# A minibinder against a bacterial CdiI immunity protein domain

The starting design is a 94-residue helical minibinder that lies across two helical stretches of its target, a bacterial CdiI immunity protein domain-containing protein. None of these binders has been made or tested; structures and outcomes alike are computed.

Target sequence: MYKQVVYWVKNYGSSGAGDQRAVQDFMECETVEIVSSLKLELANIVQGNFDQENLDKLIGAKRRLRHDSYQEWAKLMLLWIASYKA

Starting design: MSEETRERLELFEEIAEEAAELLREIIREHPDFIEFSKREDLYDIFRVFFMVQLEKQLGFDEEEAFEFAEENPEEIREIFDEIFDSFIEELENN

In silico complex, binder last:
Amino acid sequence: MYKQVVYWVKNYGSSGAGDQRAVQDFMECETVEIVSSLKLELANIVQGNFDQENLDKLIGAKRRLRHDSYQEWAKLMLLWIASYKA
Amino acid sequence: MSEETRERLELFEEIAEEAAELLREIIREHPDFIEFSKREDLYDIFRVFFMVQLEKQLGFDEEEAFEFAEENPEEIREIFDEIFDSFIEELENN
Repeated sequence: MYKQVVYWVKNYGSSGAGDQRAVQDFMECETVEIVSSLKLELANIVQGNFDQENLDKLIGAKRRLRHDSYQEWAKLMLLWIASYKA
Repeated sequence: MSEETRERLELFEEIAEEAAELLREIIREHPDFIEFSKREDLYDIFRVFFMVQLEKQLGFDEEEAFEFAEENPEEIREIFDEIFDSFIEELENN
């Protein structure tokens, strides 16, 4: 299930600022528990444990098309989280 | 006491190597990342990859994978440290 990915897209990724900046805002605003839940969902996507059609429906296909796959998008998301500087 | 713990980690050592390979692949695709990332944050990514591999290969549910990681934090960290130090040395020798 993609609960935390949907939450991130709705509350941060829809701002128009770009996903890297949206990750910075997410890291500034959310608890360690919520960040850990997002990391786990992204790790599942990286490893192929996801349904592309369901993700397209839930968050739209723009990120998949921009990054050539949800896997590449999820890799970038994890890297942006790991490179966050407070 | 540590004999049982050591046997459990040897049982999962192949899985930890697969999780580390995923992290290495990602860093090779984005090499600038290593300069801007904290080692502790890279360990966290490795740990979530490890937990996903436990679910995928051994049938753990999310709670079982988390509990295993929490029961063996030093052993899992030692696996990460050995693999990551080797990887950093590889990158520095390019």

The binder's third helix runs along the middle of the site, setting Val48, Phe49 and Val52 around the target's Ala43, with Phe49 also reaching target Val46 and Leu78. Alongside, binder Ile26, His30 and Phe33 gather around target Leu79. Polar contacts border these greasy patches: binder Glu29 and Asp44 form salt bridges with target Lys75 and Lys39, respectively, and binder Gln53 hydrogen-bonds to target Gln47. Every change is made in the binder, on the best design so far, called the parent sequence.

1. Against the target, the H30Y/S37M/D41E variant is predicted to perform better than the starting design. Tyr30 keeps the histidine's hydrogen bond to target Glu72 and its contacts with Leu76 and Leu79, while binder Glu41 rests on target Ala82 as the aspartate did. At loop position 37, a serine that only grazed the target gives way to a methionine lying against its Leu79 and Ala82. Extra nonpolar burial may explain the gain, though no single change can be credited. All three carry forward.

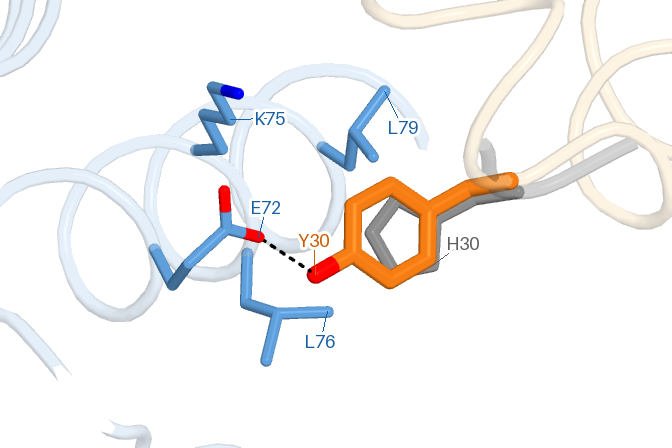
H30Y beside target Glu72, Lys75, Leu76 and Leu79, with the old side chain gray, the new one orange and target residues blue. Dashes in these pictures mark polar contacts in a single prediction; the discussion ignores those that don't recur across predictions.

2. The complex with the V48D/F49Y variant is modelled as far less tight than the parent's, and the binder has no reliable placement. In the parent, these helix 3 residues cover target Lys39, Ala43, Val46 and Leu78. Burying a carboxylate and a hydroxyl on that mostly nonpolar surface probably costs more than the nearby lysine could repay.

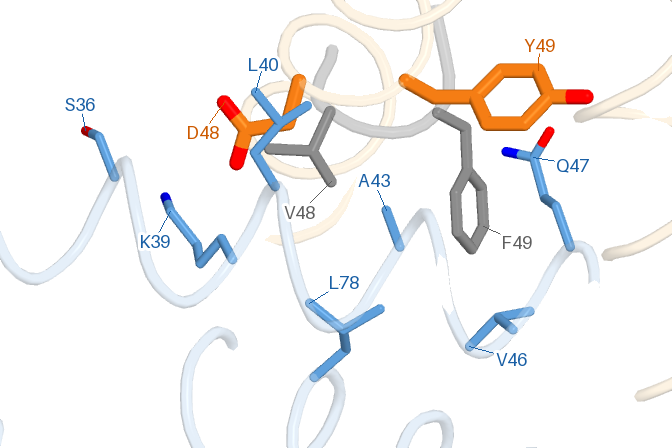
F49Y and V48D, laid onto the earlier design's pose, with target Lys39, Ala43, Val46 and Leu78.

3. Versus the parent sequence, F49M/V52R/E55R is expected to bind far worse. No dependable complex emerges, so only the old contacts can guide us. Binder Val52 sits against target Ala43, Asn44 and Gln47, where an arginine may not fit. The variant also gives up the ring at position 49 and reverses a peripheral charge at 55, and either could contribute.

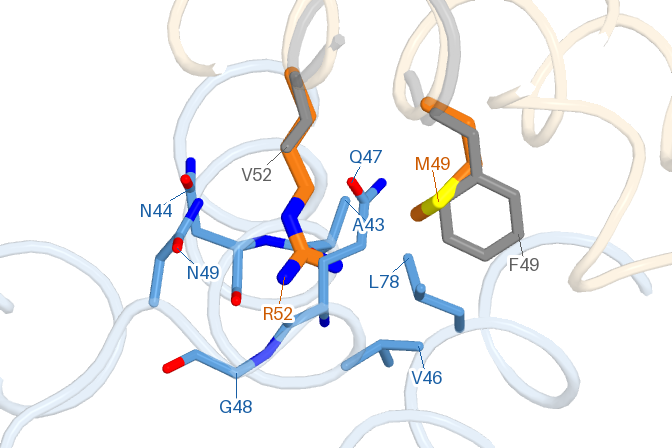
V52R and F49M, superposed on the earlier pose, near target Ala43, Asn44, Val46 and Gln47.

4. The L22M/F49V/F66H variant shows greatly reduced predicted binding, with no convincing docking arrangement. In the parent, binder Leu22 leans on target Gln47, and binder Phe66 makes no lasting contact. I suspect that valine at 49 is too short to span target Ala43, Val46 and Leu78, although the other changes might also disturb the binder's own packing.

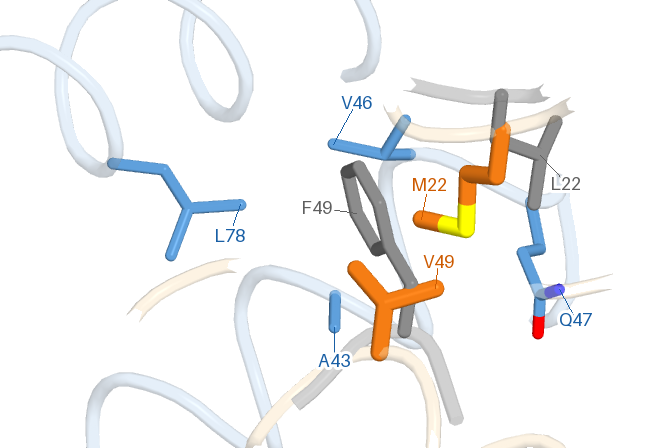
F49V and L22M with target Ala43, Val46, Gln47 and Leu78.

5. The F33L/F36W/E62L variant is predicted to perform worse than the parent sequence. In helix 2, the parent's Phe33 touches both Leu79 and Trp80 of the target, whereas leucine reaches only Leu79. Binder Trp36 still only brushes target Lys85, and binder Leu62 stays on target Leu40. Elsewhere, binder Ile45 gains target Leu79 while binder Val48 loses target Ala43. Thinner coverage at 33 is a plausible cause, but it is not isolated.

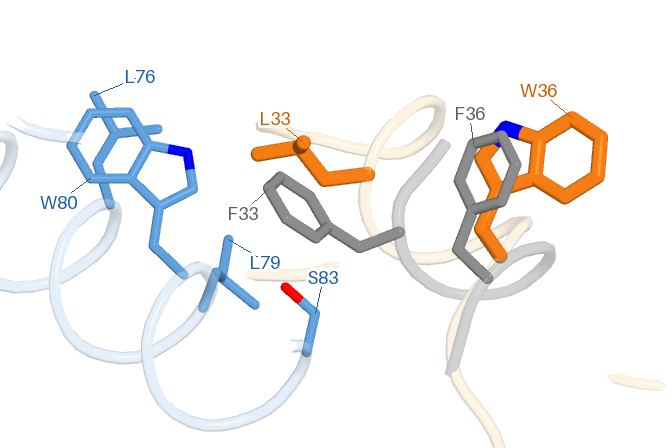
F33L and F36W near target Leu76, Leu79, Trp80 and Ser83.

6. With K56L, the complex is computed to be far less tight, and its geometry becomes uncertain. The parent's Lys56, in helix 3, only skims target Gln47, so the contacts do not explain a loss this large. Perhaps this edge position needs a polar side chain.

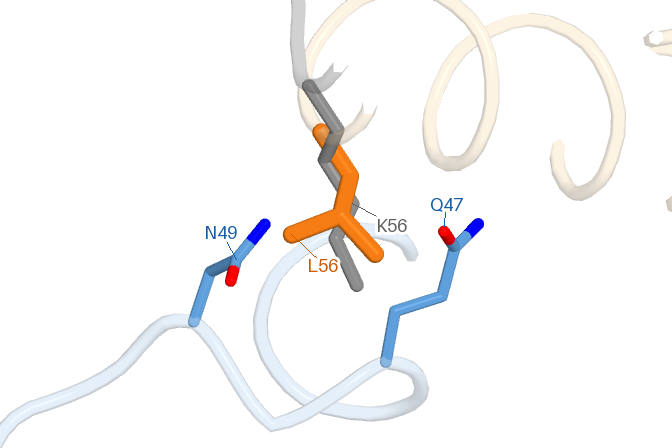
K56L, placed in the earlier pose, beside target Gln47 and Asn49.

7. Compared with the parent sequence, F49G is predicted to bind far worse, with no well-defined binding mode. Glycine removes the whole side chain that covered target Ala43, Val46 and Leu78, and it is also a poor helix former. Since the change stands alone, it marks position 49 as important, probably for both packing and helix stability.

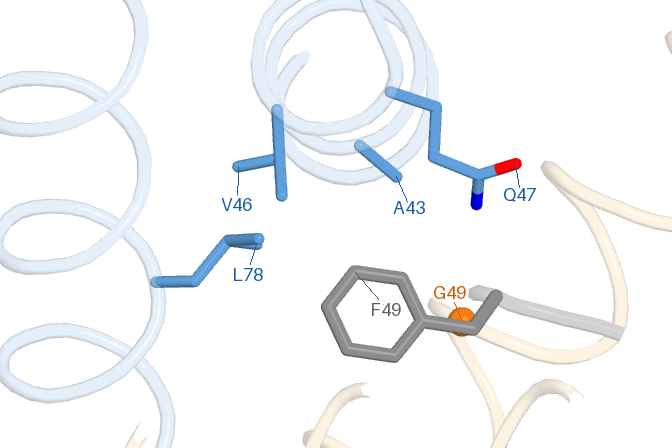
F49G, overlaid on the earlier pose, facing target Ala43, Val46 and Leu78.

8. The Y30N/V52S/K56L variant shows sharply reduced binding in the model and cannot be placed reliably. Asparagine offers less surface than tyrosine to target Leu76 and Leu79, and serine brings a hydroxyl toward target Ala43. However, K56L is already very damaging alone, so we learn little about its companions.

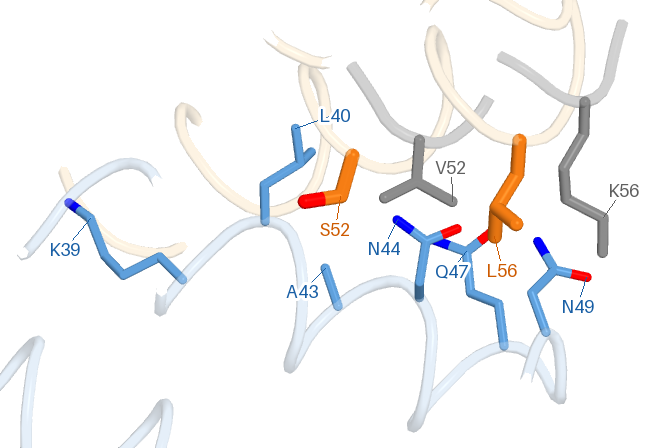
V52S and K56L, set in the earlier pose, with target Leu40, Ala43, Asn44 and Gln47.

9. Against the target, E41D/Q53V/K56E is expected to perform far worse than the parent sequence, and it yields no trustworthy complex. Binder position 41 merely returns to its starting aspartate. Valine at 53 cannot make the glutamine's hydrogen bond to target Gln47, and the charge at 56 is reversed close by, so disruption of that polar edge seems the likelier cause.

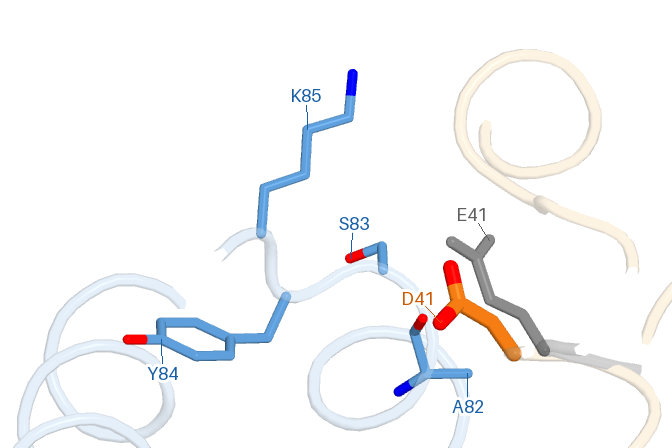
E41D beside target Ala82, Ser83, Tyr84 and Lys85.

10. The I26N variant is modelled to bind far less tightly than the parent sequence, without settling into a clear orientation. Ile26, in helix 1, lies against target Lys75 and Leu79. A short polar amide is presumably a poor partner for a leucine and the hydrocarbon stem of a lysine.

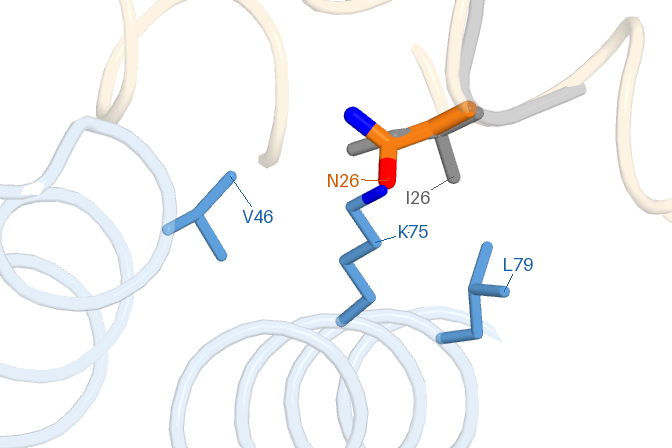
I26N, laid onto the earlier pose, with target Val46, Lys75 and Leu79.

11. Versus the parent sequence, I26M is predicted to bind far better. Methionine meets the same target residues, Lys75 and Leu79, while binder Glu41 picks up a salt bridge with target Lys85. The local contacts hardly account for so large a gain, but a flexible, unbranched hydrophobic chain may fit this surface more closely than isoleucine. Met26 carries forward.

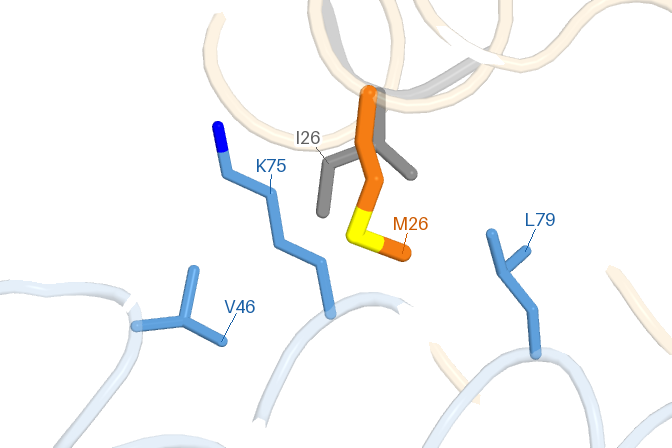
I26M with target Val46, Lys75 and Leu79.

12. The V52A variant shows improved predicted binding. Alanine still touches target Ala43 and Asn44, and the packing against Gln47 is replaced by a backbone hydrogen bond. Binder Val48 and Glu55 now reach target Leu40, and binder Lys56 settles onto target Gln47. My reading is that the smaller side chain lets helix 3 sit closer. Ala52 joins the parent sequence.

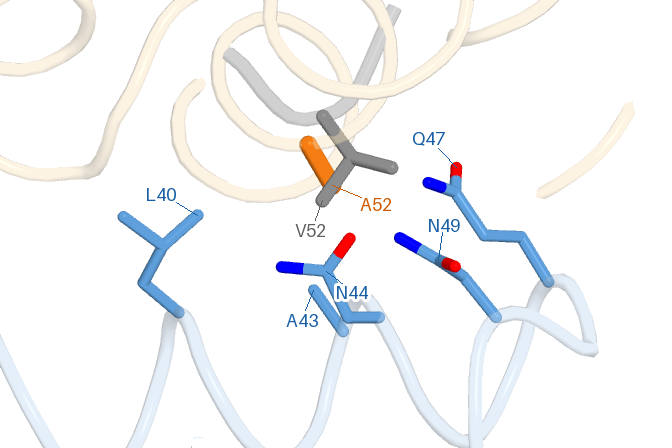
V52A among target Leu40, Ala43, Asn44 and Gln47.

13. The E3L/D44S/F49L variant is computed to perform on par with the parent sequence. Binder position 3 has no stable target contact, and 44 is marginal with either side chain. Leu49 keeps target Ala43 and Val46 but loses Leu78, which binder Met26 now reaches. An aromatic ring at 49 thus appears dispensable in this background, perhaps because the methionine compensates. The changes are not kept.

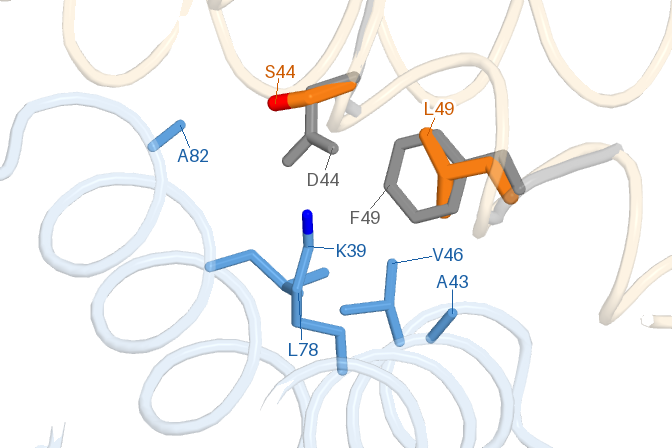
F49L and D44S with target Lys39, Ala43, Val46, Leu78 and Ala82.

14. The complex with F49E/A52F/A65L is predicted to be far less tight, with no credible docked structure. Glutamate puts a charge where binder Phe49 met a nonpolar patch, and phenylalanine adds bulk where binder Ala52 fits against target Ala43 and Asn44. Either could be enough, and the enlargement at 65, near target Leu40, cannot be judged separately.

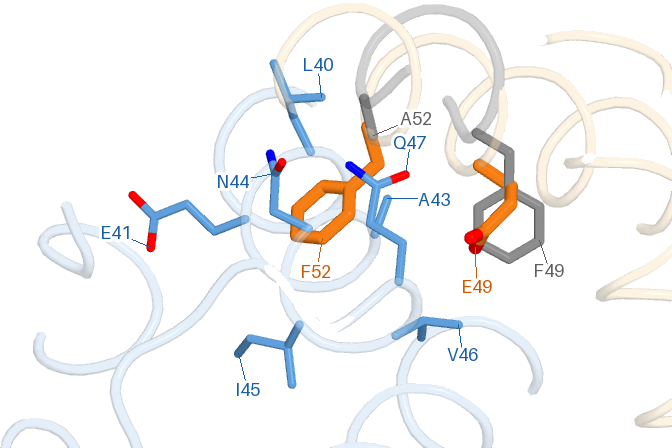
A52F and F49E, superposed on the earlier pose, against target Ala43, Asn44, Val46 and Gln47.

15. Relative to the parent sequence, M1S/E55Q is expected to bind better. Gln55 retains the contact with target Leu40 and adds a hydrogen bond to target Asn44; unlike a carboxylate, its amide can donate as well as accept. Binder residue 1 has no persistent contact before or after, so E55Q is the likelier contributor, though it is not tested alone. Both changes carry forward.

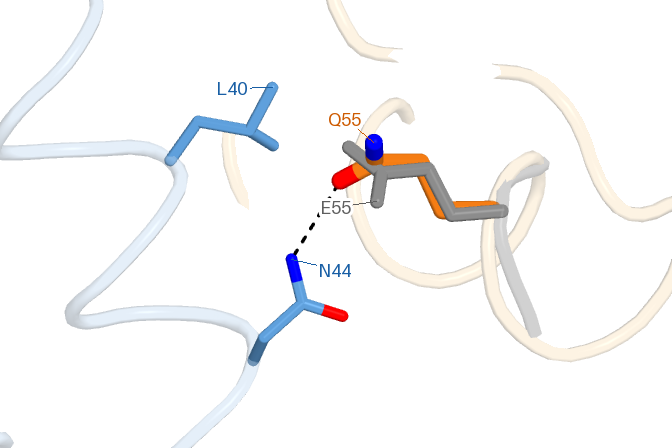
E55Q beside target Leu40 and Asn44.

16. The V48A variant shows essentially unchanged predicted binding. Alanine keeps target Lys39 but lets go of Leu40 and Ala43. Meanwhile, binder Asp44 and Phe66 come against target Lys39 and Ser37, respectively, which may offset the loss. The parent retains valine.

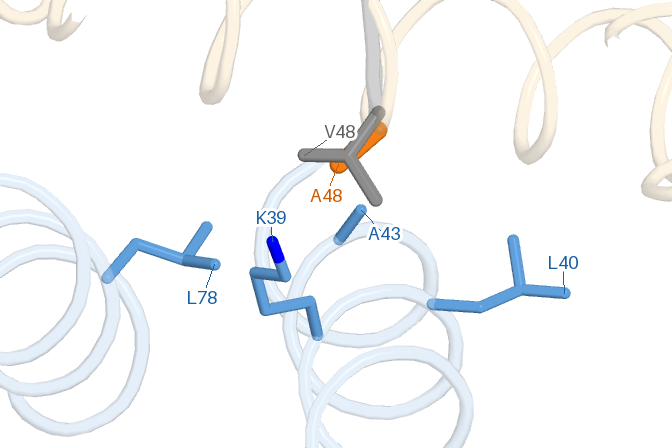
V48A with target Lys39, Leu40, Ala43 and Leu78.

17. Against the target, K56Q is modelled to perform about as well as the parent sequence. By now Lys56 rests on target Gln47 and hydrogen-bonds to its backbone, and glutamine likewise touches and hydrogen-bonds to that residue. Taken with K56L, this suggests that hydrogen bonding matters more here than positive charge. Lysine stays.

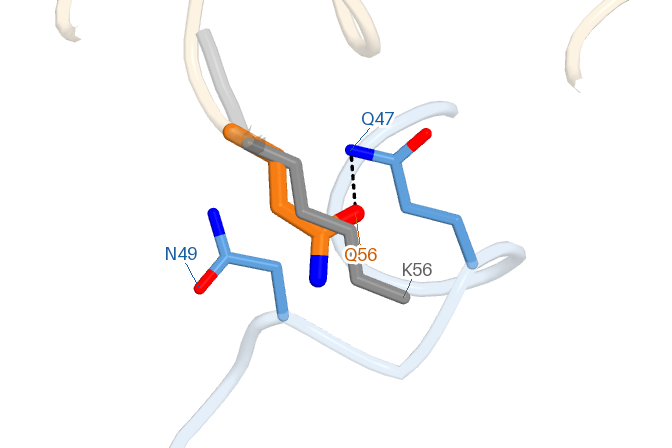
K56Q next to target Gln47 and Asn49.

18. The F33Y/A65L variant is predicted to bind less tightly than the parent sequence. Tyr33 adds contact with target Leu76 and a hydrogen bond to Trp80, and binder Leu65 now presses on target Leu40. However, binder Val48 loses that same leucine, and binder Ala52 and Gln53 lose their hydrogen bonds to target Gln47, although binder Phe49 gains a backbone bond to it. The added bulk may shift helix 3, outweighing the local gains. Neither change is kept.

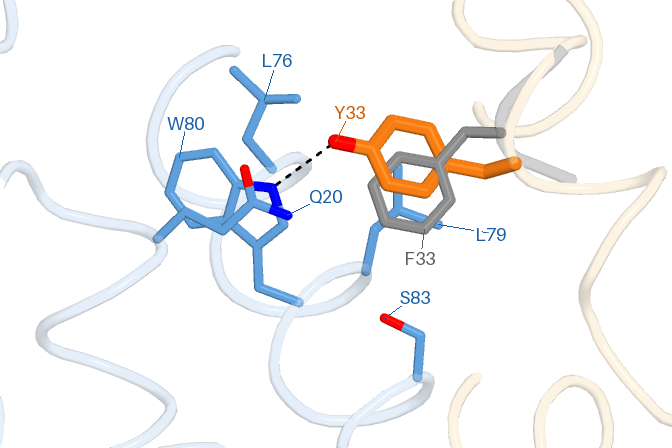
F33Y among target Leu76, Leu79, Trp80 and Ser83.

19. Versus the parent sequence, E25D is computed to bind about equally well. Glu25, in helix 1, forms a salt bridge with target Lys75 that the shorter aspartate does not maintain. That bridge seems to be worth little, perhaps because binder Glu29 also pairs with the lysine. The parent is unchanged.

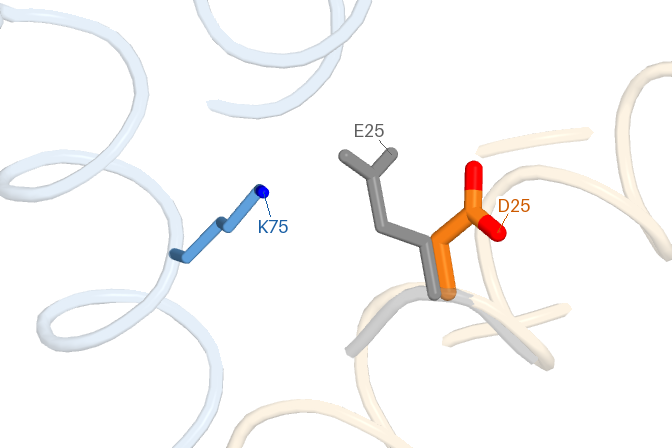
E25D near target Lys75.

The best design overall is variant 15, which carries M1S/I26M/H30Y/S37M/D41E/V52A/E55Q and is predicted to bind far better than the start, with a confidently modelled interface.

Final design: SSEETRERLELFEEIAEEAAELLREMIREYPDFIEFMKREELYDIFRVFFMAQLQKQLGFDEEEAFEFAEENPEEIREIFDEIFDSFIEELENN

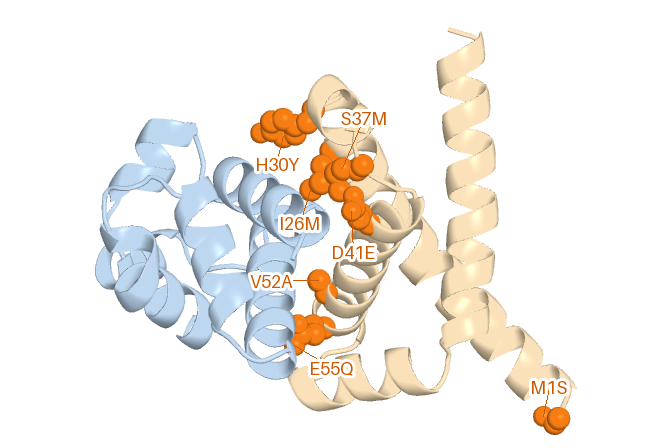
The whole final complex, with the target pale blue, the binder pale orange and side chains that differ from the start as orange spheres.

The predictions favor hydrophobic cover over two neighboring target patches. Around target Leu79, they prefer methionine at binder position 26, accompanied by Tyr30, Phe33 and Met37, whose individual contributions are unresolved. Over target Ala43, Val46 and Leu78, they favor a large nonpolar residue at 49, either phenylalanine or, in the later background, leucine. Position 52 does best as alanine, while 48 accepts valine or alanine.

At the rim, the favored binder residues are polar: Gln55 for target Asn44, and Gln53 with lysine or glutamine at 56 for target Gln47. The models argue directly against asparagine at 26, glycine at 49 and leucine at 56. On the less certain evidence of combined changes, they also discourage acids at 48 or 49, large side chains at 52, and added bulk that costs helix 3 its hydrogen bonds to target Gln47.